# Mutating an antibody Fv against a Myxococcia DUF2171 protein

The target is a DUF2171 domain-containing protein from Myxococcia: MQAMIEKATIGDHVFLEDGGEEIGAVRQIQRTELVIYVEGAGDFTIPHDAVRAVHYGKVVLDANKLEPRVLSAAQAAHANEINENAPDRPETD

The starting Fv, with heavy (HC) and light (LC) chains each numbered sequentially: VH: QVQLVESGGGLVKPGGSLRLSCAASGFTFSNYSMSWVRQAPGKGLEWVGRILNKAYKYTTDYAAPVKGRFTFSRDDSKNTLYLQMSSLKTEDTALYYCTTTRRIRGRFHRYLAYWGQGTLVTVSS VL: DIQMTQSPSSLSASVGDRVTITCRASQSISDSLNWYQQKPGKAPKFLIYATSNLAGGVPSRFRGSGSGTDFTLTISSLQPEDFATYYCQQSLFPLGTFGQGTKVEIK

This is the structural model for those sequences.
């Protein structure tokens, strides 16, 4: 657990599952806790043991270790993405 | 084609108020997060804030220098973004751009895709 | 707040030159760095997202690279239409902060 957190860096992208969609990013790494930004919901402080894996600039959380309000925010980060018609890559004028 | 047209700029005294508008066309306005970016004369760009779409409950984010003084709103039925400014200071003098905030599907690589030509706000005694 | 520092503040170059602009973040932003181009009297134009991905229609002479805190925009063969001011921007957290800009002038 502590060894995984030592691999994490500020700015790492945060996920609920491997291969899934990003829900936010690491804002701060504290002694016993991790501060994450969750898109559309703001910052949350979560315990280090809520980190399931860290690799390649990614932090994967353990949904079972998140407080209900944090899990709800993370799950909702992409809930409304269907209404956003972003192309696979940016368009130019 | 995408168009963003800002209006409402002008000369105002410190402590005053001003409301900017941005009329959007050529895209489904209600699907996009919208932003204001400002540029003081001869200076660089500053992201003032953003307002997300209805699906994100119109959540707003503001830059620290304007928080508490600026309020974003939008009217999706009129394809219009608004910036209400109050307690204006001389350092708010700038060209104010309306922009679309877009991101890559499934990621949060946010970028400012489309820009208007700006409306000038001058705050001077 | 994440501070973005560009270097140089300005440069002069000839058509055909290779131009390099750097951008440094005050903390790691992973790959979340955009570039914009602004020509005199015009609104900024989006150029590159996520460090190295060119926007549609952007010429291949533009190249972005870097990660973490250090990023580079390179124009491999400067053209007359490339004189402009270039801005980097972190896009990791809202609101993205811009660098102060780099003015590229044609000799």
């Amino acid at each position: 657990m502590q060894a995984m957190i030592e691999k994490a860096t500020i700015g790492d992208h945060v996920f609920l599952e491997d291969g899934g969609e990003e829900i936010g990013a690491v804002r701060q790494i504290q002694r016993t806790e991790l501060v994450i930004y969750v898109e559309g919901a703001g910052d949350f402080t979560i315990p280090h043991d809520a980190v399931r894996a860290v690799h390649y600039g990614k932090v994967v959380l353990d949904a079972n270790k998140l407080e209900p309000r944090v899990l709800s925010a993370a799950q909702a980060a992409h809930a409304n993405e269907i209404n956003e018609n972003a192309p696979d890559r940016p368009e130019t004028d | 084609q995408v168009q963003l047209v800002e209006s409402g700029g002008g000369l105002v005294k410190p402590g005053g108020s001003l409301r900017l508008s941005c009329a959007a066309s050529g895209f489904t306005f209600s699907n996009y997060s919208m932003s204001w970016v400002r540029q003081a004369p001869g200076k660089g760009l500053e992201w003032v804030g953003r307002i997300l779409n209805k699906a994100y409950k119109y959540t707003t984010d503001y830059a620290a220098p304007v928080k508490g003084r600026f309020t974003f709103s939008r009217d999706d039925s009129k394809n219009t973004l608004y910036l209400q400014m109050s307690s204006l200071k001389t350092e708010d003098t700038a060209l104010y751009y309306c922009t679309t905030t877009r991101r890559i599907r499934g990621r949060f690589h946010r970028y400012l895709a489309y820009w208007g030509q700006g409306t000038l706000v001058t705050v001077s005694s | 707040d994440i501070q973005m520092t560009q270097s140089p503040s300005s440069l002069s170059a000839s058509v055909g030159d290779r131009v390099t602009i750097t951008c440094r973040a005050s903390q790691s932003i992973s790959d979340s760095l955009n570039w914009y181009q602004q020509k005199p009297g015009k609104a900024p134009k989006f150029l590159i997202y996520a460090t190295s991905n060119l926007a549609g229609g952007v010429p291949s002479r533009f190249r972005g690279s870097g990660s973490g805190t250090d990023f580079t925009l390179t124009i491999s063969s400067l053209q007359p239409e490339d004189f402009a001011t270039y801005y980097c921007q972190q896009s990791l957290f809202p609101l993205g902060t811009f660098g102060q800009g780099t003015k590229v002038e044609i000799k």

All structures and binding effects here are computed predictions, not measurements.

## Heavy-chain loops and the acidic surface

Round 1 combines HC I104R in CDR-H3, LC A55G in CDR-L2 and LC L95P in CDR-L3, and predicted binding is improved over the start. HC I104 only grazes target D88 and P90, and the arginine grazes E81. LC 55 loses its faint contacts, and LC 95 has no steady partner either way. The pose shifts, bringing HC Y56 against target E39 and HC R105 against E81. Extra positive charge may suit this acidic surface, but no mutation can be credited alone. All three carry forward as the baseline, the best design so far.

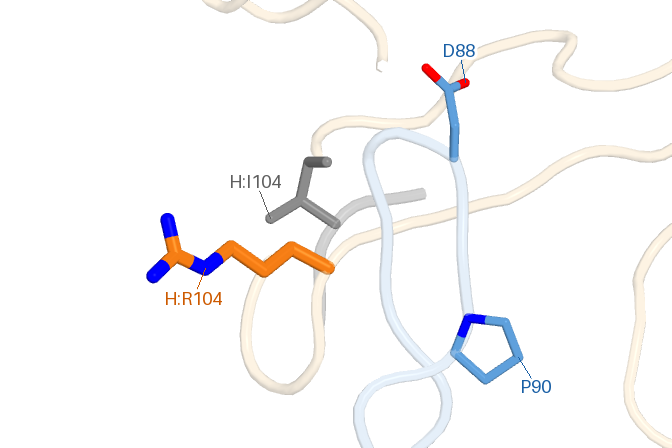
HC I104R near target D88 and P90, with the old side chain gray, the new one orange and target residues blue. Here and below, any dashes link polar atoms that lie close in one sampled model; the discussion ignores those that don't recur across predictions.

Round 2 tries HC R50K in CDR-H2, leaving predicted binding unchanged. Lysine keeps the salt bridge to target E39 but loses arginine's hydrogen bond to Y37, while HC R104 gains a salt bridge to target D88. The charge at HC 50 may matter more than the hydrogen bond. The baseline keeps arginine.

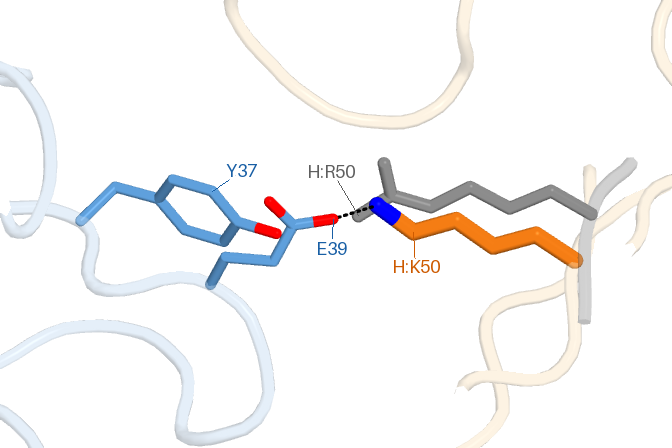
HC R50K with target Y37 and E39.

## CDR-H3 and the light chain at the target's strands

Round 3 makes HC R102L, HC R105S and LC F93E, and the design is predicted to bind far worse. In the baseline, HC R102 skims the target's tail, HC R105 rests on E81, and LC F93 covers A25, R27 and Y37. The mutant has no reliable pose. Removing positive charges and putting an acid in place of a packed ring could both hurt against an acidic target. The set is dropped.

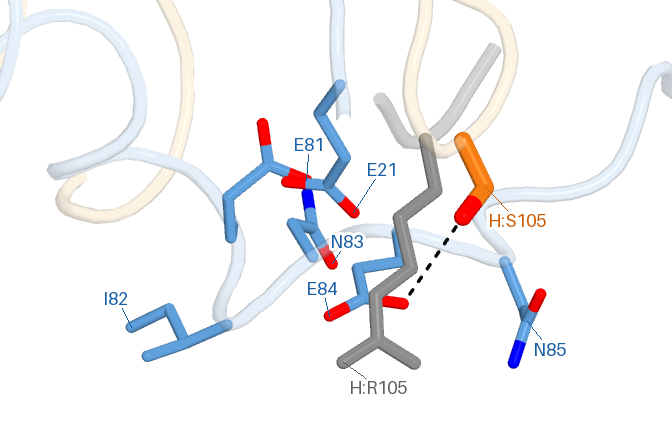
HC R105S with target E21 and E81 through N85.

Round 4 brings HC N53F, HC R103K and LC F93L, and predicted binding is greatly reduced. HC F53, in CDR-H2, packs against target N80, which asparagine only brushes. HC K103 preserves the salt bridge to target E81 and also meets E84. LC L93 keeps target R27 and Y37 but loses A25. Leucine may cover this strand surface less well than a flat ring, though the blame cannot be divided. None is kept.

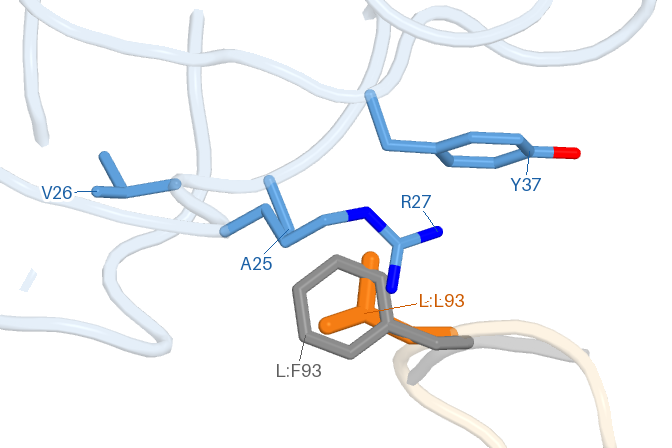
LC F93L with target A25, V26, R27 and Y37.

With LC S30I in CDR-L1, round 5 is predicted to bind worse. Both side chains sit against target G11, so the bulkier, branched one finds no new partner. Small packing gains elsewhere do not explain the decline; perhaps this spot prefers something small and polar. Serine stays.

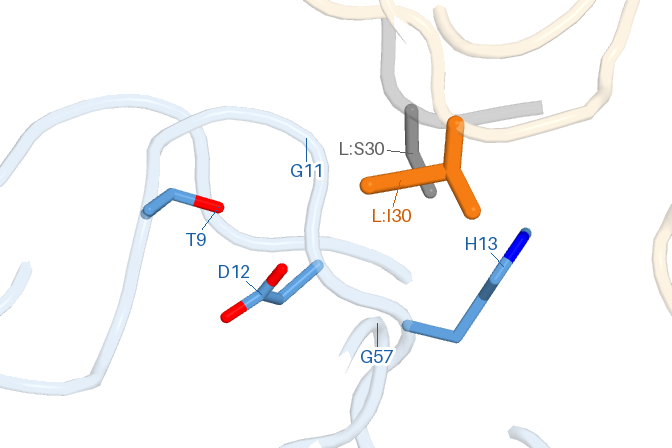
LC S30I with target T9, G11, D12, H13 and G57.

Round 6 introduces LC S32D, also in CDR-L1, and predicted binding is improved. Aspartate keeps serine's hydrogen bond to target H13, while neighboring LC D31 gives up its own. HC F108 trades target E39 for H13 and A25, HC R107 gains a salt bridge to E22, and HC R105 loosens from E81. A carboxylate is a good partner for histidine, and the benefit may also come from CDR-H3 settling onto the strands. This becomes the baseline.

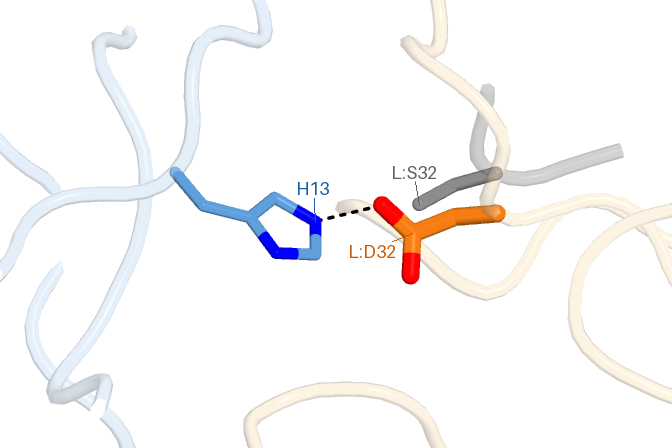
LC S32D with target H13.

## CDR-H2 and CDR-L2

In round 7, HC Y56G, HC Y111K and LC G56S together reduce predicted binding. HC Y56, in CDR-H2, lies against target E39, G40 and A77 and hydrogen bonds to the A77 backbone; glycine retains none of this. The other two positions lose only faint contacts. The pose shifts, and HC F108 leaves target H13, G24 and A25 despite a new HC R105 salt bridge to E21. The missing ring is a plausible cause, but is not tested alone. The baseline stands.

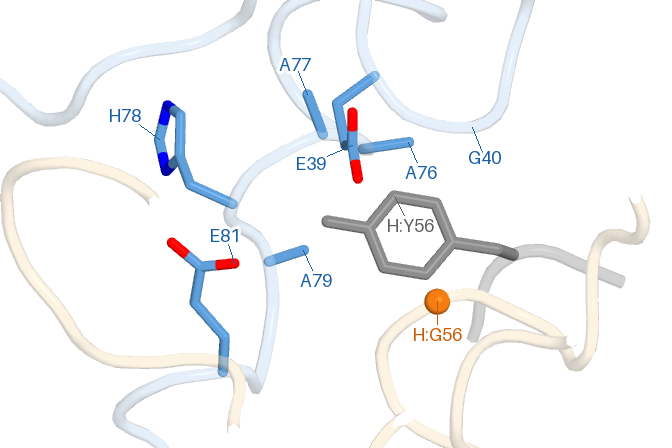
HC Y56G with target E39, G40, A76 through A79 and E81.

Predicted binding holds level in round 8, with LC G56L. Glycine is marginally near target D88 and leucine marginally near P90, so this CDR-L2 position seems peripheral. Other contacts reshuffle, including loss of the HC R107 salt bridge to target E22, without net effect. Leucine is not adopted.

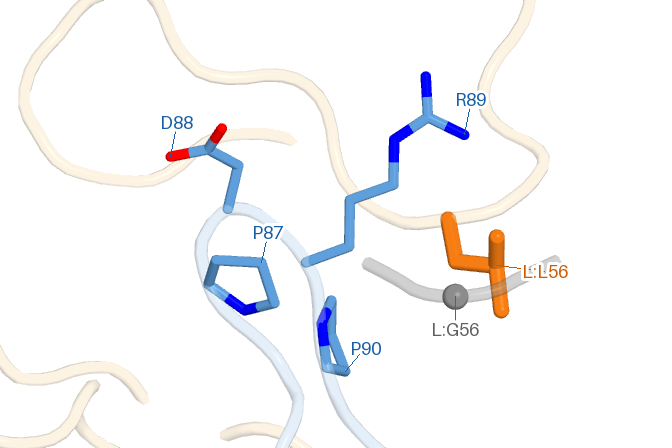
LC G56L with target P87 through P90.

## The CDR-H3 tip and its light-chain neighbors

Round 9 combines HC R105N, G106W and F108Y, and the result is predicted to bind worse. HC G106 and F108 both form backbone hydrogen bonds to target E22, and the F108 ring lies across H13, E22, G24, A25 and Y37. In the mutant those backbone bonds disappear, and tyrosine contacts only E21 and E22. HC N105 has no steady partner, and the HC R107–target E22 and HC H109–target H13 contacts go too. Tryptophan's bulk or the added hydroxyl may unseat the tip. All three are discarded.

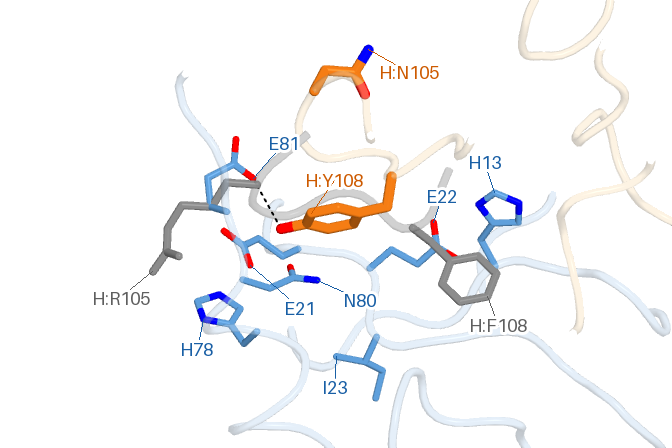
HC F108Y and R105N with target H13, E21, E22, I23, H78, N80 and E81.

Round 10 tests LC L92F in CDR-L3, and predicted binding is sharply reduced. Leucine fits against target G11 and A25, whereas phenylalanine yields no dependable pose. Both are hydrophobic, so size or shape is the likely problem, with too little room for a rigid ring. Leucine remains.

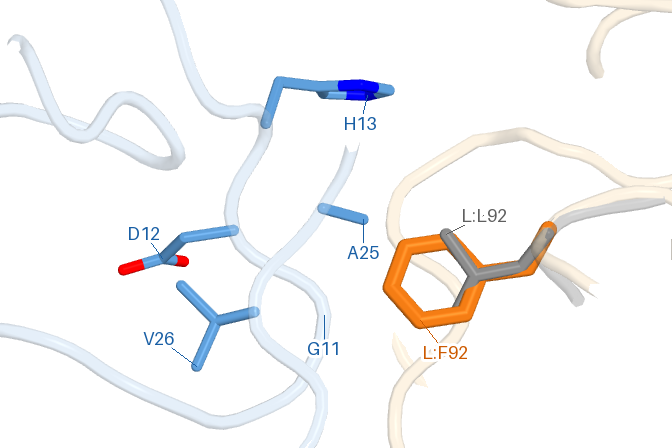
LC L92F with target G11, D12, H13, A25 and V26.

Round 11 joins HC R107N and H109L with the framework mutation LC Y49K, and is predicted to bind much worse. HC 107 loses its salt bridge to target E22, and HC 109 its packing on H13. LC K49 reaches target E91 with a salt bridge where tyrosine has no steady contact, and HC R110 picks up E22. However, the pose shifts and HC F108 loses target H13, A25 and its E22 backbone bond. New charge pairs apparently cannot make up for a displaced tip. The baseline is retained.

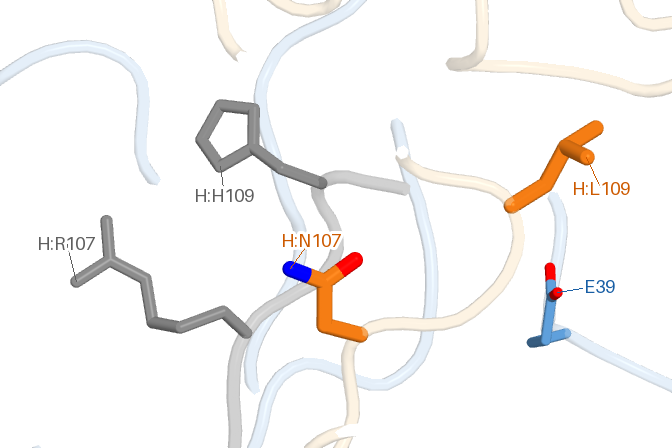
HC R107N and H109L with target E39, the old binder laid onto the new pose.

Round 12 reverts one earlier mutation with LC G55A, and predicted binding is unchanged. Glycine hardly reaches target D88, and alanine has no steady contact. Glycine therefore looks unnecessary in this background, though it stays in the baseline.

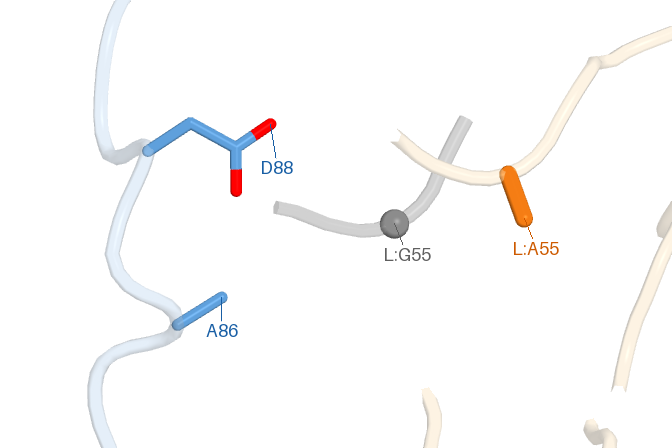
LC G55A with target A86 and D88.

## Along CDR-H3 and across to CDR-H2

HC R105L, in round 13, reduces predicted binding. Arginine only brushes target E81, I82 and N83, while leucine packs against E81, putting a nonpolar group beside an acid. The HC R107 salt bridge to target E22 also disappears, although round 8 tolerates that loss. A polar side chain may suit HC 105 better, and arginine is kept.

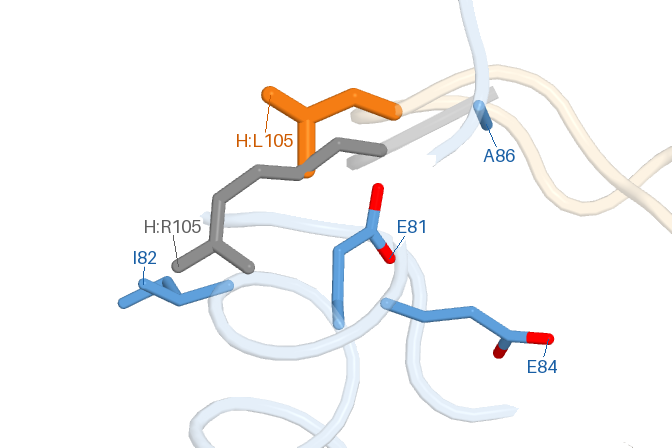
HC R105L with target E81, I82, E84 and A86, the old binder laid onto the new pose.

Round 14 makes HC T101I at the base of CDR-H3 and is predicted to bind better. Neither residue steadily touches the target, and the only gain is HC F108 packing on target E39 again. The contacts do not really explain the outcome; isoleucine may support the loop from within. It joins the baseline.

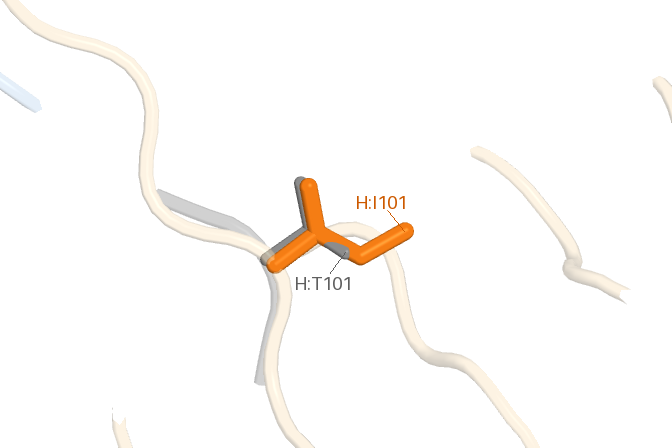
HC T101I, with no target residue close enough to draw.

With HC R105H, round 15 shows no real change in predicted binding. Arginine grazes target E81 and N85, while histidine rests against N83. Together with the leucine result, this suggests that polarity matters more here than a full positive charge. The baseline keeps arginine.

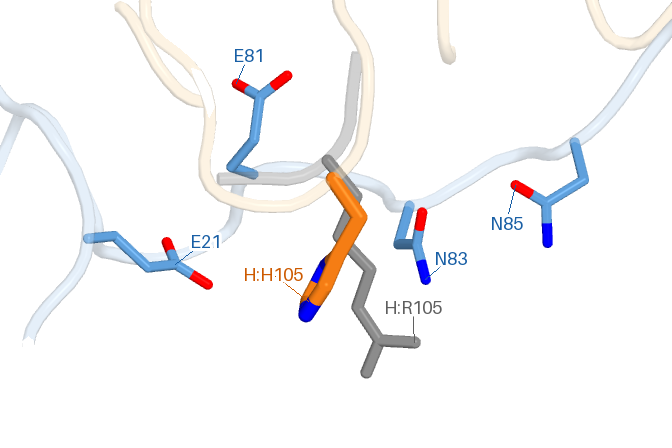
HC R105H with target E21, E81, N83 and N85.

In round 16, HC R102H is predicted to bind worse. Arginine lies against target E91, whereas histidine packs on P87 and hydrogen bonds to its backbone. HC Y56 also loses its packing on target A77. The new bond may not repay the lost reach and charge near the acidic tail, so the mutation is dropped.

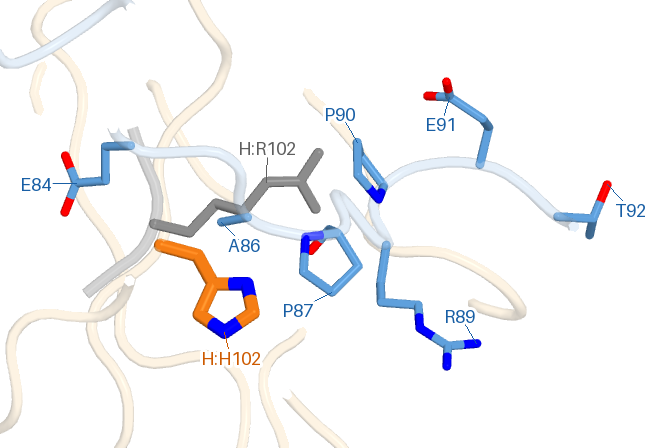
HC R102H with target E84, A86, P87 and R89 through T92.

Round 17 tries HC Y56F, and predicted binding stays about the same. Phenylalanine still covers target E39 and A77, exchanging N80 for G40 and A76. The hydrogen bond to the A77 backbone goes, as does one from HC T59 to the target G40 backbone. The ring seems to matter more than its hydroxyl. Tyrosine stays.

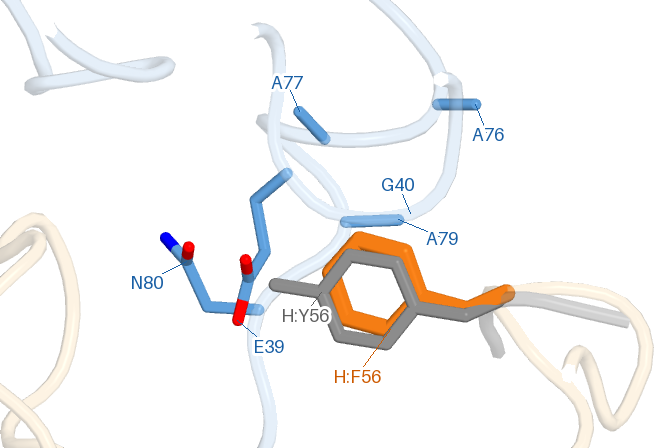
HC Y56F with target E39, G40, A76, A77, A79 and N80.

Round 18 tests HC R107T, and predicted binding is reduced. Short, neutral threonine only skims target E22 and E81, losing the E22 salt bridge, and the HC G106 backbone bond to E22 goes with it. Arginine plausibly helps hold the whole tip in place, and is retained.

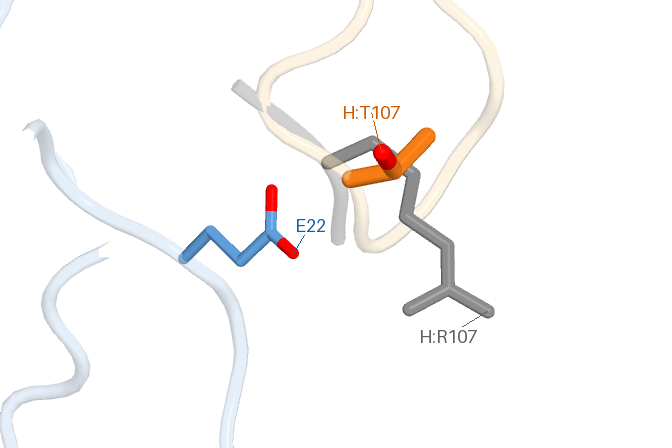
HC R107T with target E22.

## What the target wants

The best design is the round 14 baseline, carrying HC T101I and I104R with LC S32D, A55G and L95P. It has a confidently modelled interface and is predicted to bind far better than the start.

Its sequence is: VH: QVQLVESGGGLVKPGGSLRLSCAASGFTFSNYSMSWVRQAPGKGLEWVGRILNKAYKYTTDYAAPVKGRFTFSRDDSKNTLYLQMSSLKTEDTALYYCTTIRRRRGRFHRYLAYWGQGTLVTVSS VL: DIQMTQSPSSLSASVGDRVTITCRASQSISDDLNWYQQKPGKAPKFLIYATSNLGGGVPSRFRGSGSGTDFTLTISSLQPEDFATYYCQQSLFPPGTFGQGTKVEIK

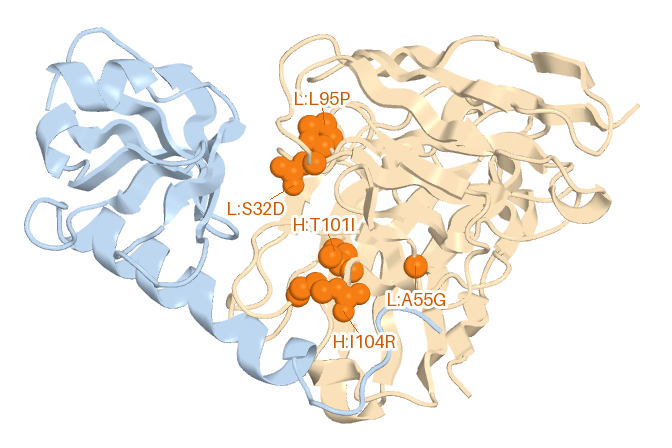
The final complex, with the target pale blue, the binder pale orange and side chains that differ from the start as orange spheres.

The predictions favor a CDR-H3 tip seated on the target's strands, with HC G106 and F108 backbone-bonded to target E22 and the F108 ring spread over H13, G24, A25 and Y37. Beside it, they favor aspartate at LC 32 and histidine at HC 109 for target H13, serine at LC 30 and leucine at LC 92 for G11, and probably phenylalanine at LC 93 for A25, R27 and Y37.

The target's acids are matched by positive side chains: HC 50 and 110 at E39, HC 103 at E81, HC 107 at E22 and HC 102 near E91. An aromatic ring at HC 56 covers target E39 and A77, and isoleucine at HC 101 helps without steady contact. LC 55 and 56 appear tolerant.

The predictions argue against extra bulk at LC 30 or 92, leucine at HC 105, shorter and less charged replacements at HC 102 or 107, and combinations that pull HC F108 off the strands, even when they add a salt bridge elsewhere.